User: The target is the bacterial Rho termination factor, with this sequence: MAKGHGSSIKDDKLYGDLRDEGMSKEKAARIANAKAAGTIDHDSTPLEDRTRDELYDQAKEIGIEGRSDMTKDELVEAIRNHR
The starting minibinder is: SKSRELLAAILVQSAMLDYYYENILHIKSRKAKKKYLKKVAKKMKKKLKKRGLFIKKPLSDYVDIFLDTMDKYGGSEDEVMADLIKKVEKLIAQ

Co-folded model of the target and the binder:
Amino acid sequence: MAKGHGSSIKDDKLYGDLRDEGMSKEKAARIANAKAAGTIDHDSTPLEDRTRDELYDQAKEIGIEGRSDMTKDELVEAIRNHR
Amino acid sequence: SKSRELLAAILVQSAMLDYYYENILHIKSRKAKKKYLKKVAKKMKKKLKKRGLFIKKPLSDYVDIFLDTMDKYGGSEDEVMADLIKKVEKLIAQ
Repeated sequence: MAKGHGSSIKDDKLYGDLRDEGMSKEKAARIANAKAAGTIDHDSTPLEDRTRDELYDQAKEIGIEGRSDMTKDELVEAIRNHR
Repeated sequence: SKSRELLAAILVQSAMLDYYYENILHIKSRKAKKKYLKKVAKKMKKKLKKRGLFIKKPLSDYVDIFLDTMDKYGGSEDEVMADLIKKVEKLIAQ
């Protein structure tokens, strides 16, 4: 990883700016670290264009229950509605 | 400055993301989602203006970026936010 997470806050200026605007510590840290990580490798293909196996793996990673019984379309809907 | 404009854009995207998960996750129509999210973006733009933070690009562009990202990624709030930041940064750089 070109920009590893060695600490809880990777972009101190953005973190501070977000906090100054009233954002919670936890949320500001998550956003600042997301910006600093910017080049996180992930599939940019629309969900509908992914294979069922890819969608299944994504559903497993994020913790969607019942995924083994889902069709491709059901997996897409479940992932799209997951927080 | 572009740094302050980026901060404003991030705050608008974050507000839309919270609203999306809390209020409109169940809505299927893009047109309906866009209507609600424009109201959120407009309210946040007005709040930010009082703080000296300005949104200079059309709000519809920010809403479209948001909805396109949600349609693609879903499932990981951190990955969604990282993509949203990248896209609004590109929009602002135009």

Expert: Nothing here is measured; every structure and outcome comes from a prediction model.

User: The first step mutates binder isoleucine 85 to tyrosine. Ile85, in helix 4, rests against target Lys35. Is predicted binding lost?

Expert: Yes, it declines sharply, and no reliable bound arrangement emerges. The ring is probably too bulky here. The starting design stays the parent.

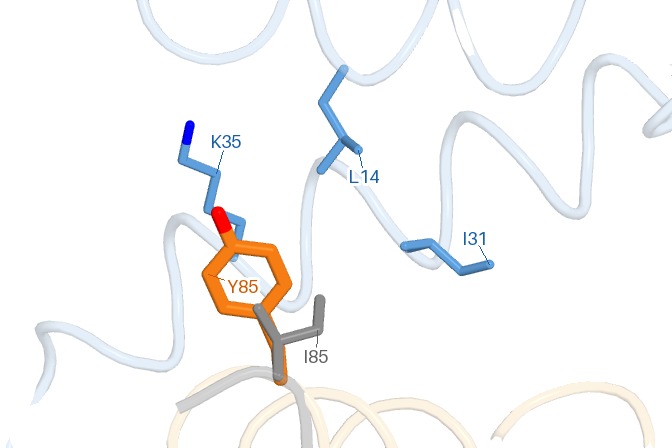
Isoleucine 85 to tyrosine near target Leu14, Ile31 and Lys35, with the old side chain gray, the new orange and target residues blue. In every panel, a dashed line is a polar contact in that particular model; the description keeps to bonds found in a majority of the models.

User: Binder Tyr21 lies against target His82 and Arg83. How does tyrosine 21 to phenylalanine affect the modelled bound state?

Expert: Its stability is essentially unaltered, so the parent stays. Phe21 keeps only Arg83, while binder Tyr73 picks up target Arg80 and His82. The hydroxyl seems dispensable.

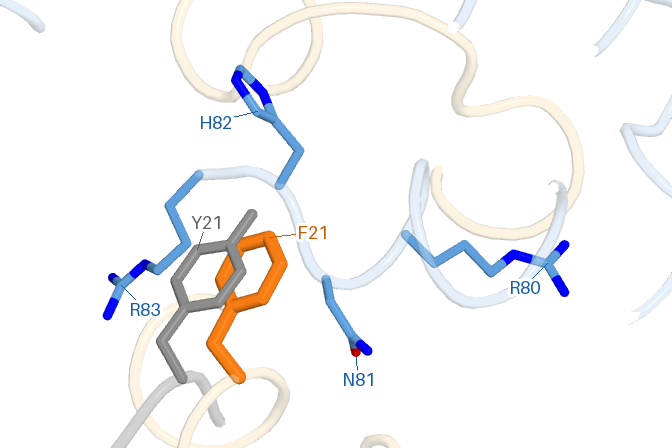
Tyrosine 21 to phenylalanine, with target His82 and Arg83.

User: Binder Asp71 hydrogen-bonds through its backbone to target Arg80. Say whether aspartate 71 to glutamine raises predicted binding.

Expert: It doesn't; binding is about flat, and the parent stands. Gln71 keeps that bond, which needs no particular side chain.

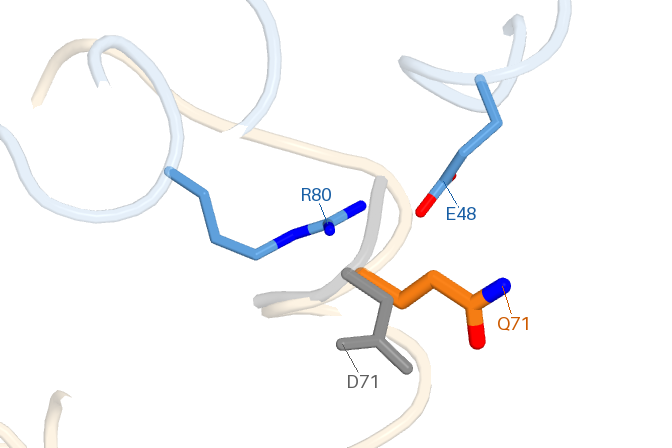
Aspartate 71 to glutamine, with target Glu48 and Arg80.

User: Next come arginine 51 to asparagine, tyrosine 73 to methionine and glutamate 77 to phenylalanine. Arg51 holds target Asp20 and Glu21, Tyr73 touches His42 and Ser44, and Glu77 pairs with Arg83. Is the binder predicted to be stickier?

Expert: No, less sticky, so these are dropped. Asn51 hydrogen-bonds to target Glu21, Met73 keeps His42, and Phe77 meets Lys27, Arg30 and Ile31. Losing both salt bridges may outweigh the new packing.

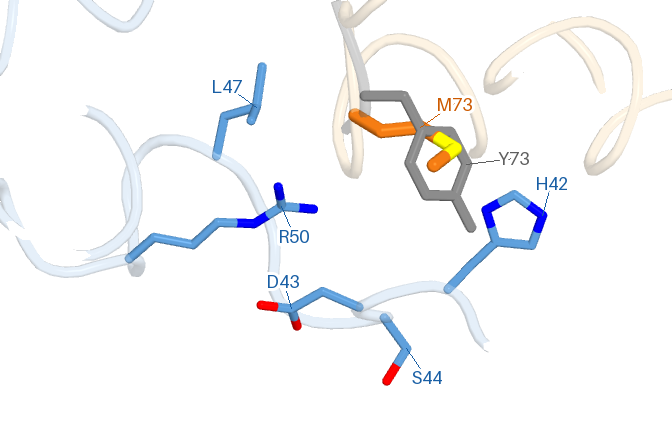
Tyrosine 73 to methionine, with target His42 and Ser44.

User: Binder Met81, in helix 4, touches target Ile31. Is methionine 81 to tryptophan harmful or helpful in the model?

Expert: Helpful, apparently, and this becomes the parent. Trp81 stays on target Ile31; binder Leu6 gains Lys35, Ile10 gains Ile31, and Lys72 bonds to Leu47 through the backbones. Some contacts go, including binder Glu77's bridge to Arg83, but the broad ring may seat the binder better.

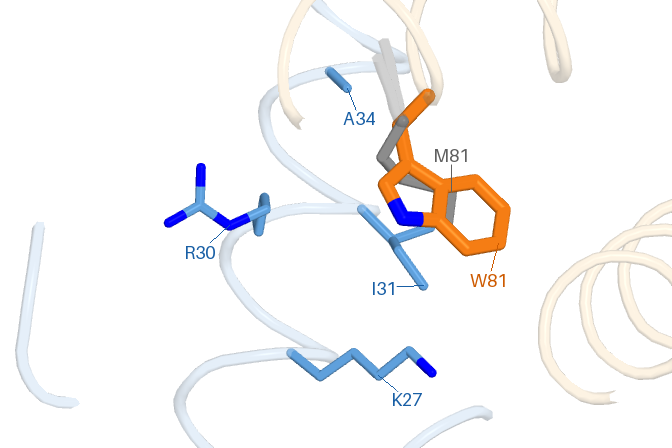
Methionine 81 to tryptophan, with target Arg30, Ile31 and Ala34.

User: Binder Leu17 only grazes target Arg83. Is predicted binding lost with leucine 17 to tyrosine?

Expert: No, it's preserved, and the parent stays. Tyr17 merely brushes target Lys27 and Arg83, so the position seems peripheral.

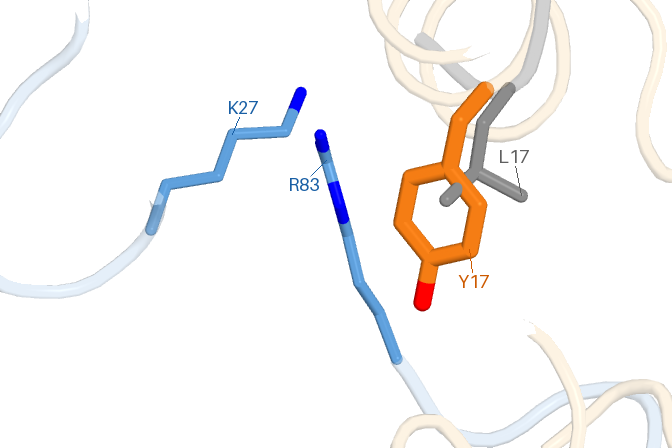
Leucine 17 to tyrosine, with target Lys27 and Arg83.

User: Now take leucine 25 to tryptophan, glutamate 79 to arginine and isoleucine 85 to tyrosine. Leu25 touches target Asn81; Glu79 engages His42, Ser44 and Arg50; Ile85 now covers Ile31, Ala34 and Lys35. What happens to the modelled bound state?

Expert: It is greatly destabilised, and the parent stands. Trp25 keeps target Asn81, Arg79 switches to Glu61, and Tyr85 meets Leu14 and Lys35. Tyr85 is the main suspect, given its earlier effect alone, though losing the Arg50 bridge may contribute.

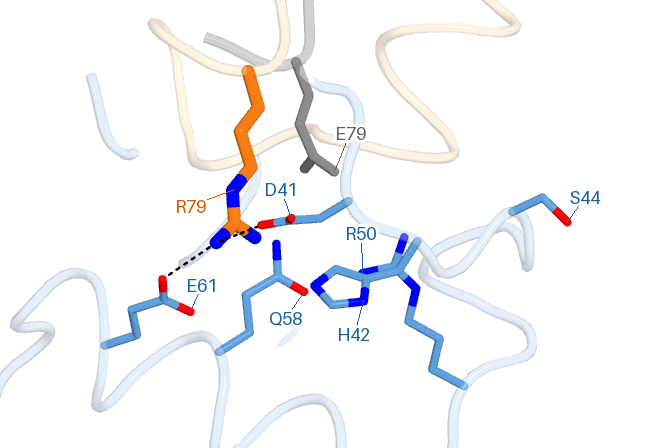
Glutamate 79 to arginine, with target His42, Arg50 and Glu61.

User: Binder Leu7 touches target Asp17 and Leu18, Asp18 pairs with Lys27 and Arg83, and loop residue Gly75 skims Ile62, Ile79, Arg80 and His82. Say whether leucine 7 to isoleucine, aspartate 18 to glutamate and glycine 75 to valine raise predicted binding.

Expert: They don't; they lower it and are discarded. The binder shifts: Ile7 keeps its partners, Glu18 retains only target Lys27, and Val75 makes no lasting contact. The loop may need glycine's flexibility, but no mutation is isolated.

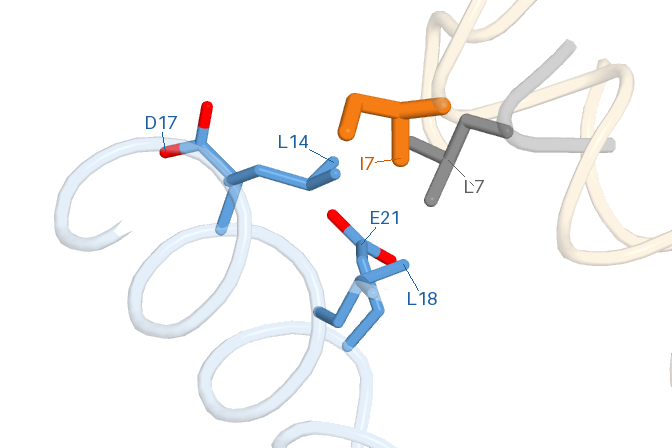
Leucine 7 to isoleucine, with target Asp17 and Leu18.

User: Ser76, in that binder loop, hydrogen-bonds to target Gln58. Does serine 76 to leucine make the modelled binder stickier?

Expert: Yes, stickier, giving a new parent. Leu76 nestles among target Leu47, Gln58, Ile62 and Ile79. Filling this largely hydrophobic pocket is probably worth more than the hydrogen bond.

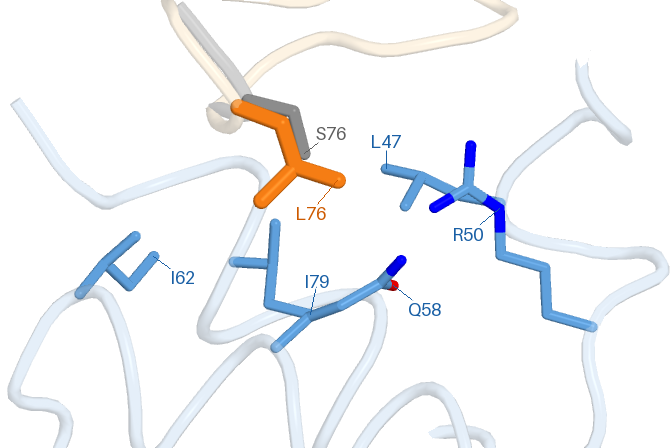
Serine 76 to leucine, with target Leu47, Gln58, Ile62 and Ile79.

User: Binder Leu6 touches target Lys35, Tyr62 has no consistent partner, and Ala82 grazes Ala34 and His42. Are leucine 6 to phenylalanine, tyrosine 62 to phenylalanine and alanine 82 to valine predicted to harm or help?

Expert: They help, apparently, and all three enter the parent. Phe6 adds target Leu14, Val82 settles on Ala34, and Trp81 gains Arg30, while Phe62 stays off the interface. Fuller hydrophobic packing is plausible, but the credit can't be divided.

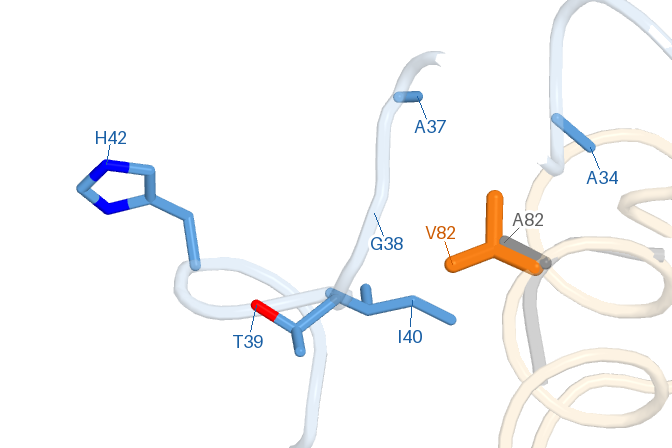
Alanine 82 to valine, with target Ala34 and His42.

User: Binder Tyr21 touches target Arg83, Met70's backbone bonds to Arg80, and Glu79 pairs with Arg50. Is predicted binding lost with tyrosine 21 to phenylalanine, methionine 70 to isoleucine and glutamate 79 to aspartate?

Expert: Yes, it declines, so the parent stays. Phe21 keeps target Arg83, Asp79 keeps Arg50 and adds His42, but Ile70 loses the Arg80 bond. Phe21 was neutral earlier, so suspicion falls on the other two.

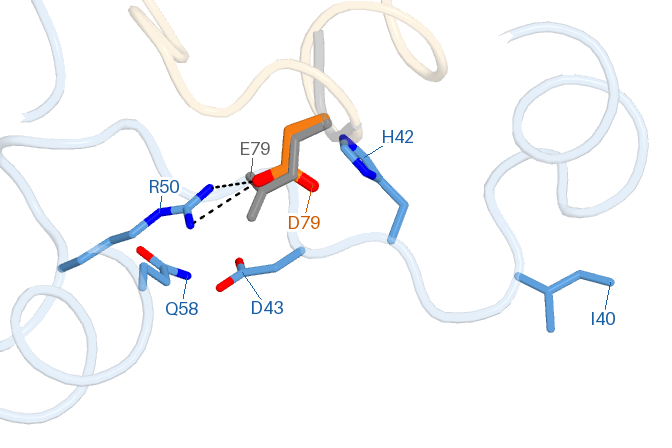
Glutamate 79 to aspartate, with target His42 and Arg50.

User: Binder Leu7 sits on target Asp17 and Leu18, Leu25 on Asn81, and Glu77 on Arg30. How do leucine 7 to phenylalanine, leucine 25 to alanine and glutamate 77 to valine affect the modelled bound state?

Expert: It is destabilised, and they are dropped. Phe7 adds target Leu14 and Glu21, Val77 keeps Arg30, and Ala25 nearly loses Asn81. Binder Asp18 and Met70 release Arg83 and Arg80, which may outweigh the gains.

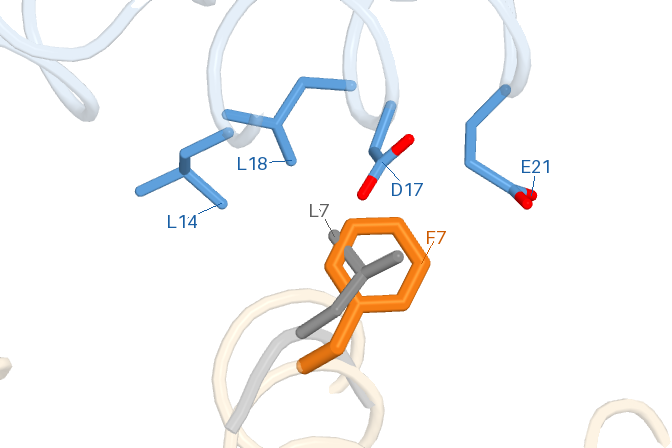
Leucine 7 to phenylalanine, with target Leu14, Asp17, Leu18 and Glu21.

User: Binder Ser14 hydrogen-bonds to target Lys27. Say whether serine 14 to aspartate raises predicted binding.

Expert: It doesn't; binding is roughly flat, and the parent stands. Asp14 forms a salt bridge with target Lys27 and touches Met23. The cost of stripping water from the charge may cancel the benefit.

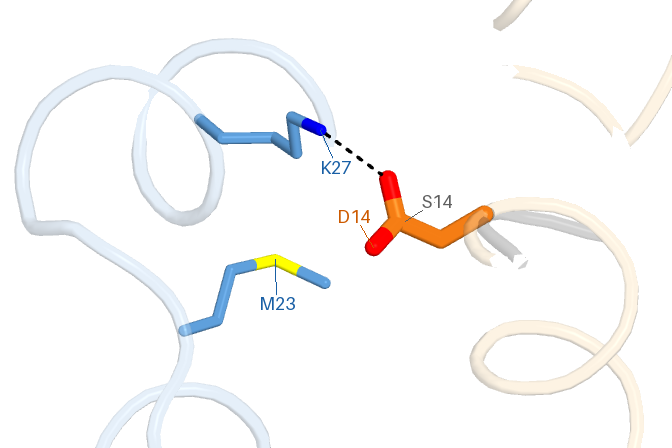
Serine 14 to aspartate, with target Met23 and Lys27.

User: Consider leucine 7 to isoleucine, leucine 53 to glutamate and aspartate 71 to isoleucine. Leu7 touches target Asp17 and Leu18, Leu53 touches Glu21, and Asp71's backbone bonds to Arg80. Is the modelled binder stickier?

Expert: No, less sticky, so the parent stays. Ile7 and Ile71 keep those contacts, but Glu53 puts a negative charge beside target Glu21. Repulsion is a likely contributor.

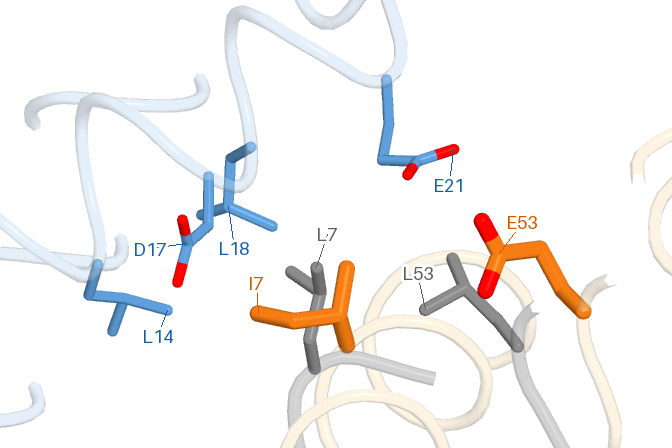
Leucine 7 to isoleucine and leucine 53 to glutamate, with target Asp17, Leu18 and Glu21.

User: Binder Glu77 lies against target Arg30. Is glutamate 77 to lysine harmful or helpful in the model?

Expert: Harmful, apparently, and it is discarded. Lys77 still touches target Arg30, now positive against positive, and binder Asp18 and Met70 again release Arg83 and Arg80. This basic patch seems to prefer an acid, consistent with the declines in steps containing Phe77 or Val77.

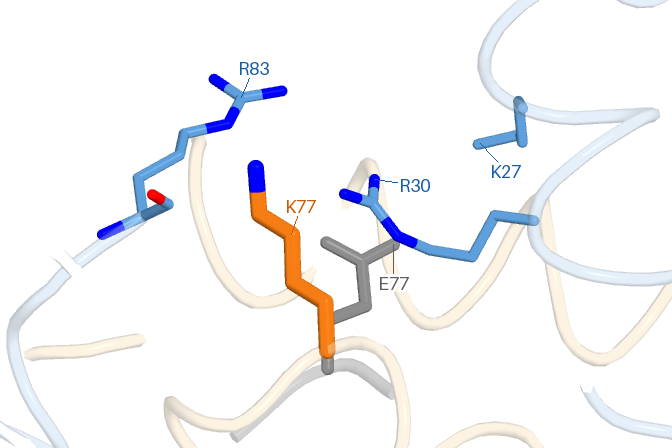
Glutamate 77 to lysine, with target Lys27, Arg30 and Arg83.

User: Binder Tyr21 touches target Arg83, Leu76 fills its pocket, and Ile85 covers Ile31, Ala34 and Lys35. Is predicted binding lost with tyrosine 21 to tryptophan, leucine 76 to alanine and isoleucine 85 to alanine?

Expert: Yes, it falls steeply, and the parent stands. Trp21 keeps target Arg83, but Ala76 only skims Gln58 and Ile79, and Ala85 retains just Lys35. The alanines probably leave two hydrophobic sites underfilled.

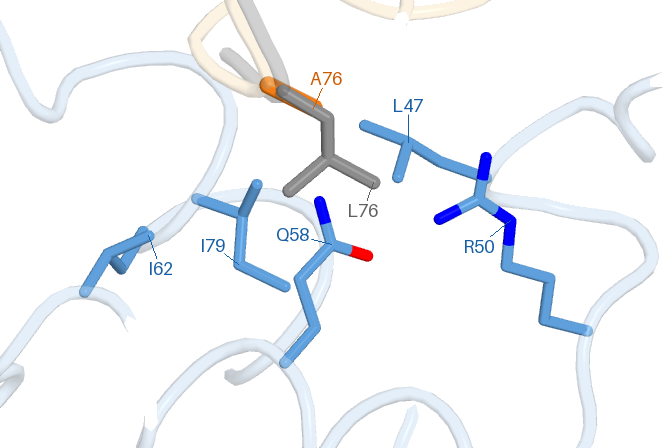
Leucine 76 to alanine, with target Leu47, Gln58, Ile62 and Ile79.

User: From those same contacts, and with binder Glu79 paired to target Arg50, how do leucine 76 to phenylalanine, glutamate 79 to aspartate and isoleucine 85 to tryptophan affect the modelled bound state?

Expert: It is severely destabilised, with no trustworthy placement of the binder, so the parent stays. Trp85 may crowd its site as tyrosine seemed to; the effects of Phe76 and Asp79 can't be separated out.

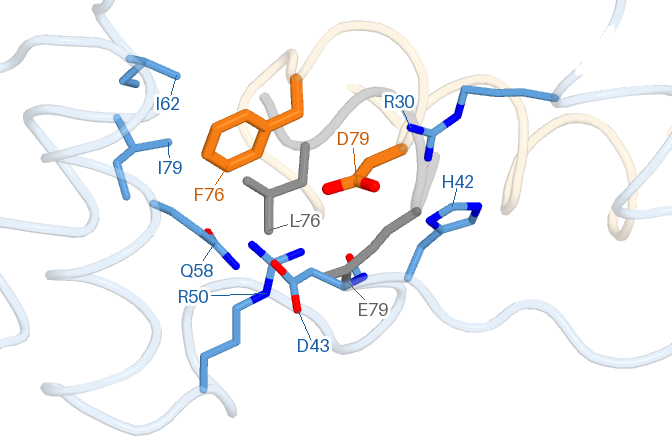
Leucine 76 to phenylalanine and glutamate 79 to aspartate, with target Arg50, Gln58, Ile62 and Ile79.

User: Which design is best overall?

Expert: The parent carrying Phe6, Phe62, Leu76, Trp81 and Val82, confidently modelled and predicted to bind far better than the start: SKSREFLAAILVQSAMLDYYYENILHIKSRKAKKKYLKKVAKKMKKKLKKRGLFIKKPLSDFVDIFLDTMDKYGGLEDEVWVDLIKKVEKLIAQ

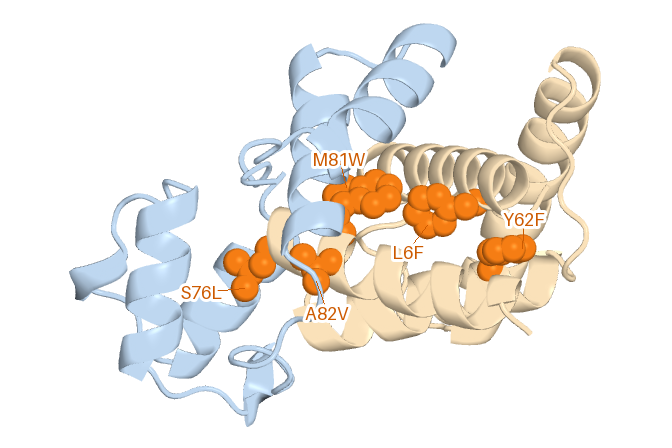
The final complex, target pale blue and binder pale orange, with side chains that differ from the start as orange spheres.

User: What does this target want from a binder?

Expert: The predictions favor well-fitted hydrophobic side chains: leucine at binder position 76 among target Leu47, Ile62 and Ile79, tryptophan at 81 on Arg30 and Ile31, and isoleucine at 85 on Ile31, Ala34 and Lys35. Phe6 and Val82 extend that packing, though they are only assessed together with Phe62.

Around it, the favored design sets binder acids against target bases: Asp18 with Lys27 and Arg83, Glu77 and Asp78 by Arg30, Glu79 with Arg50, and Glu89 with Lys35. Binder Arg51 pairs with target Glu21, and the backbone of binder residues 70 to 72 holds Arg80 and Leu47.

The predictions argue against large rings at 85 and positive charge at 77. Less certainly, since these come from combined mutations, they disfavor alanine at 76 or 85 and an acid at 53.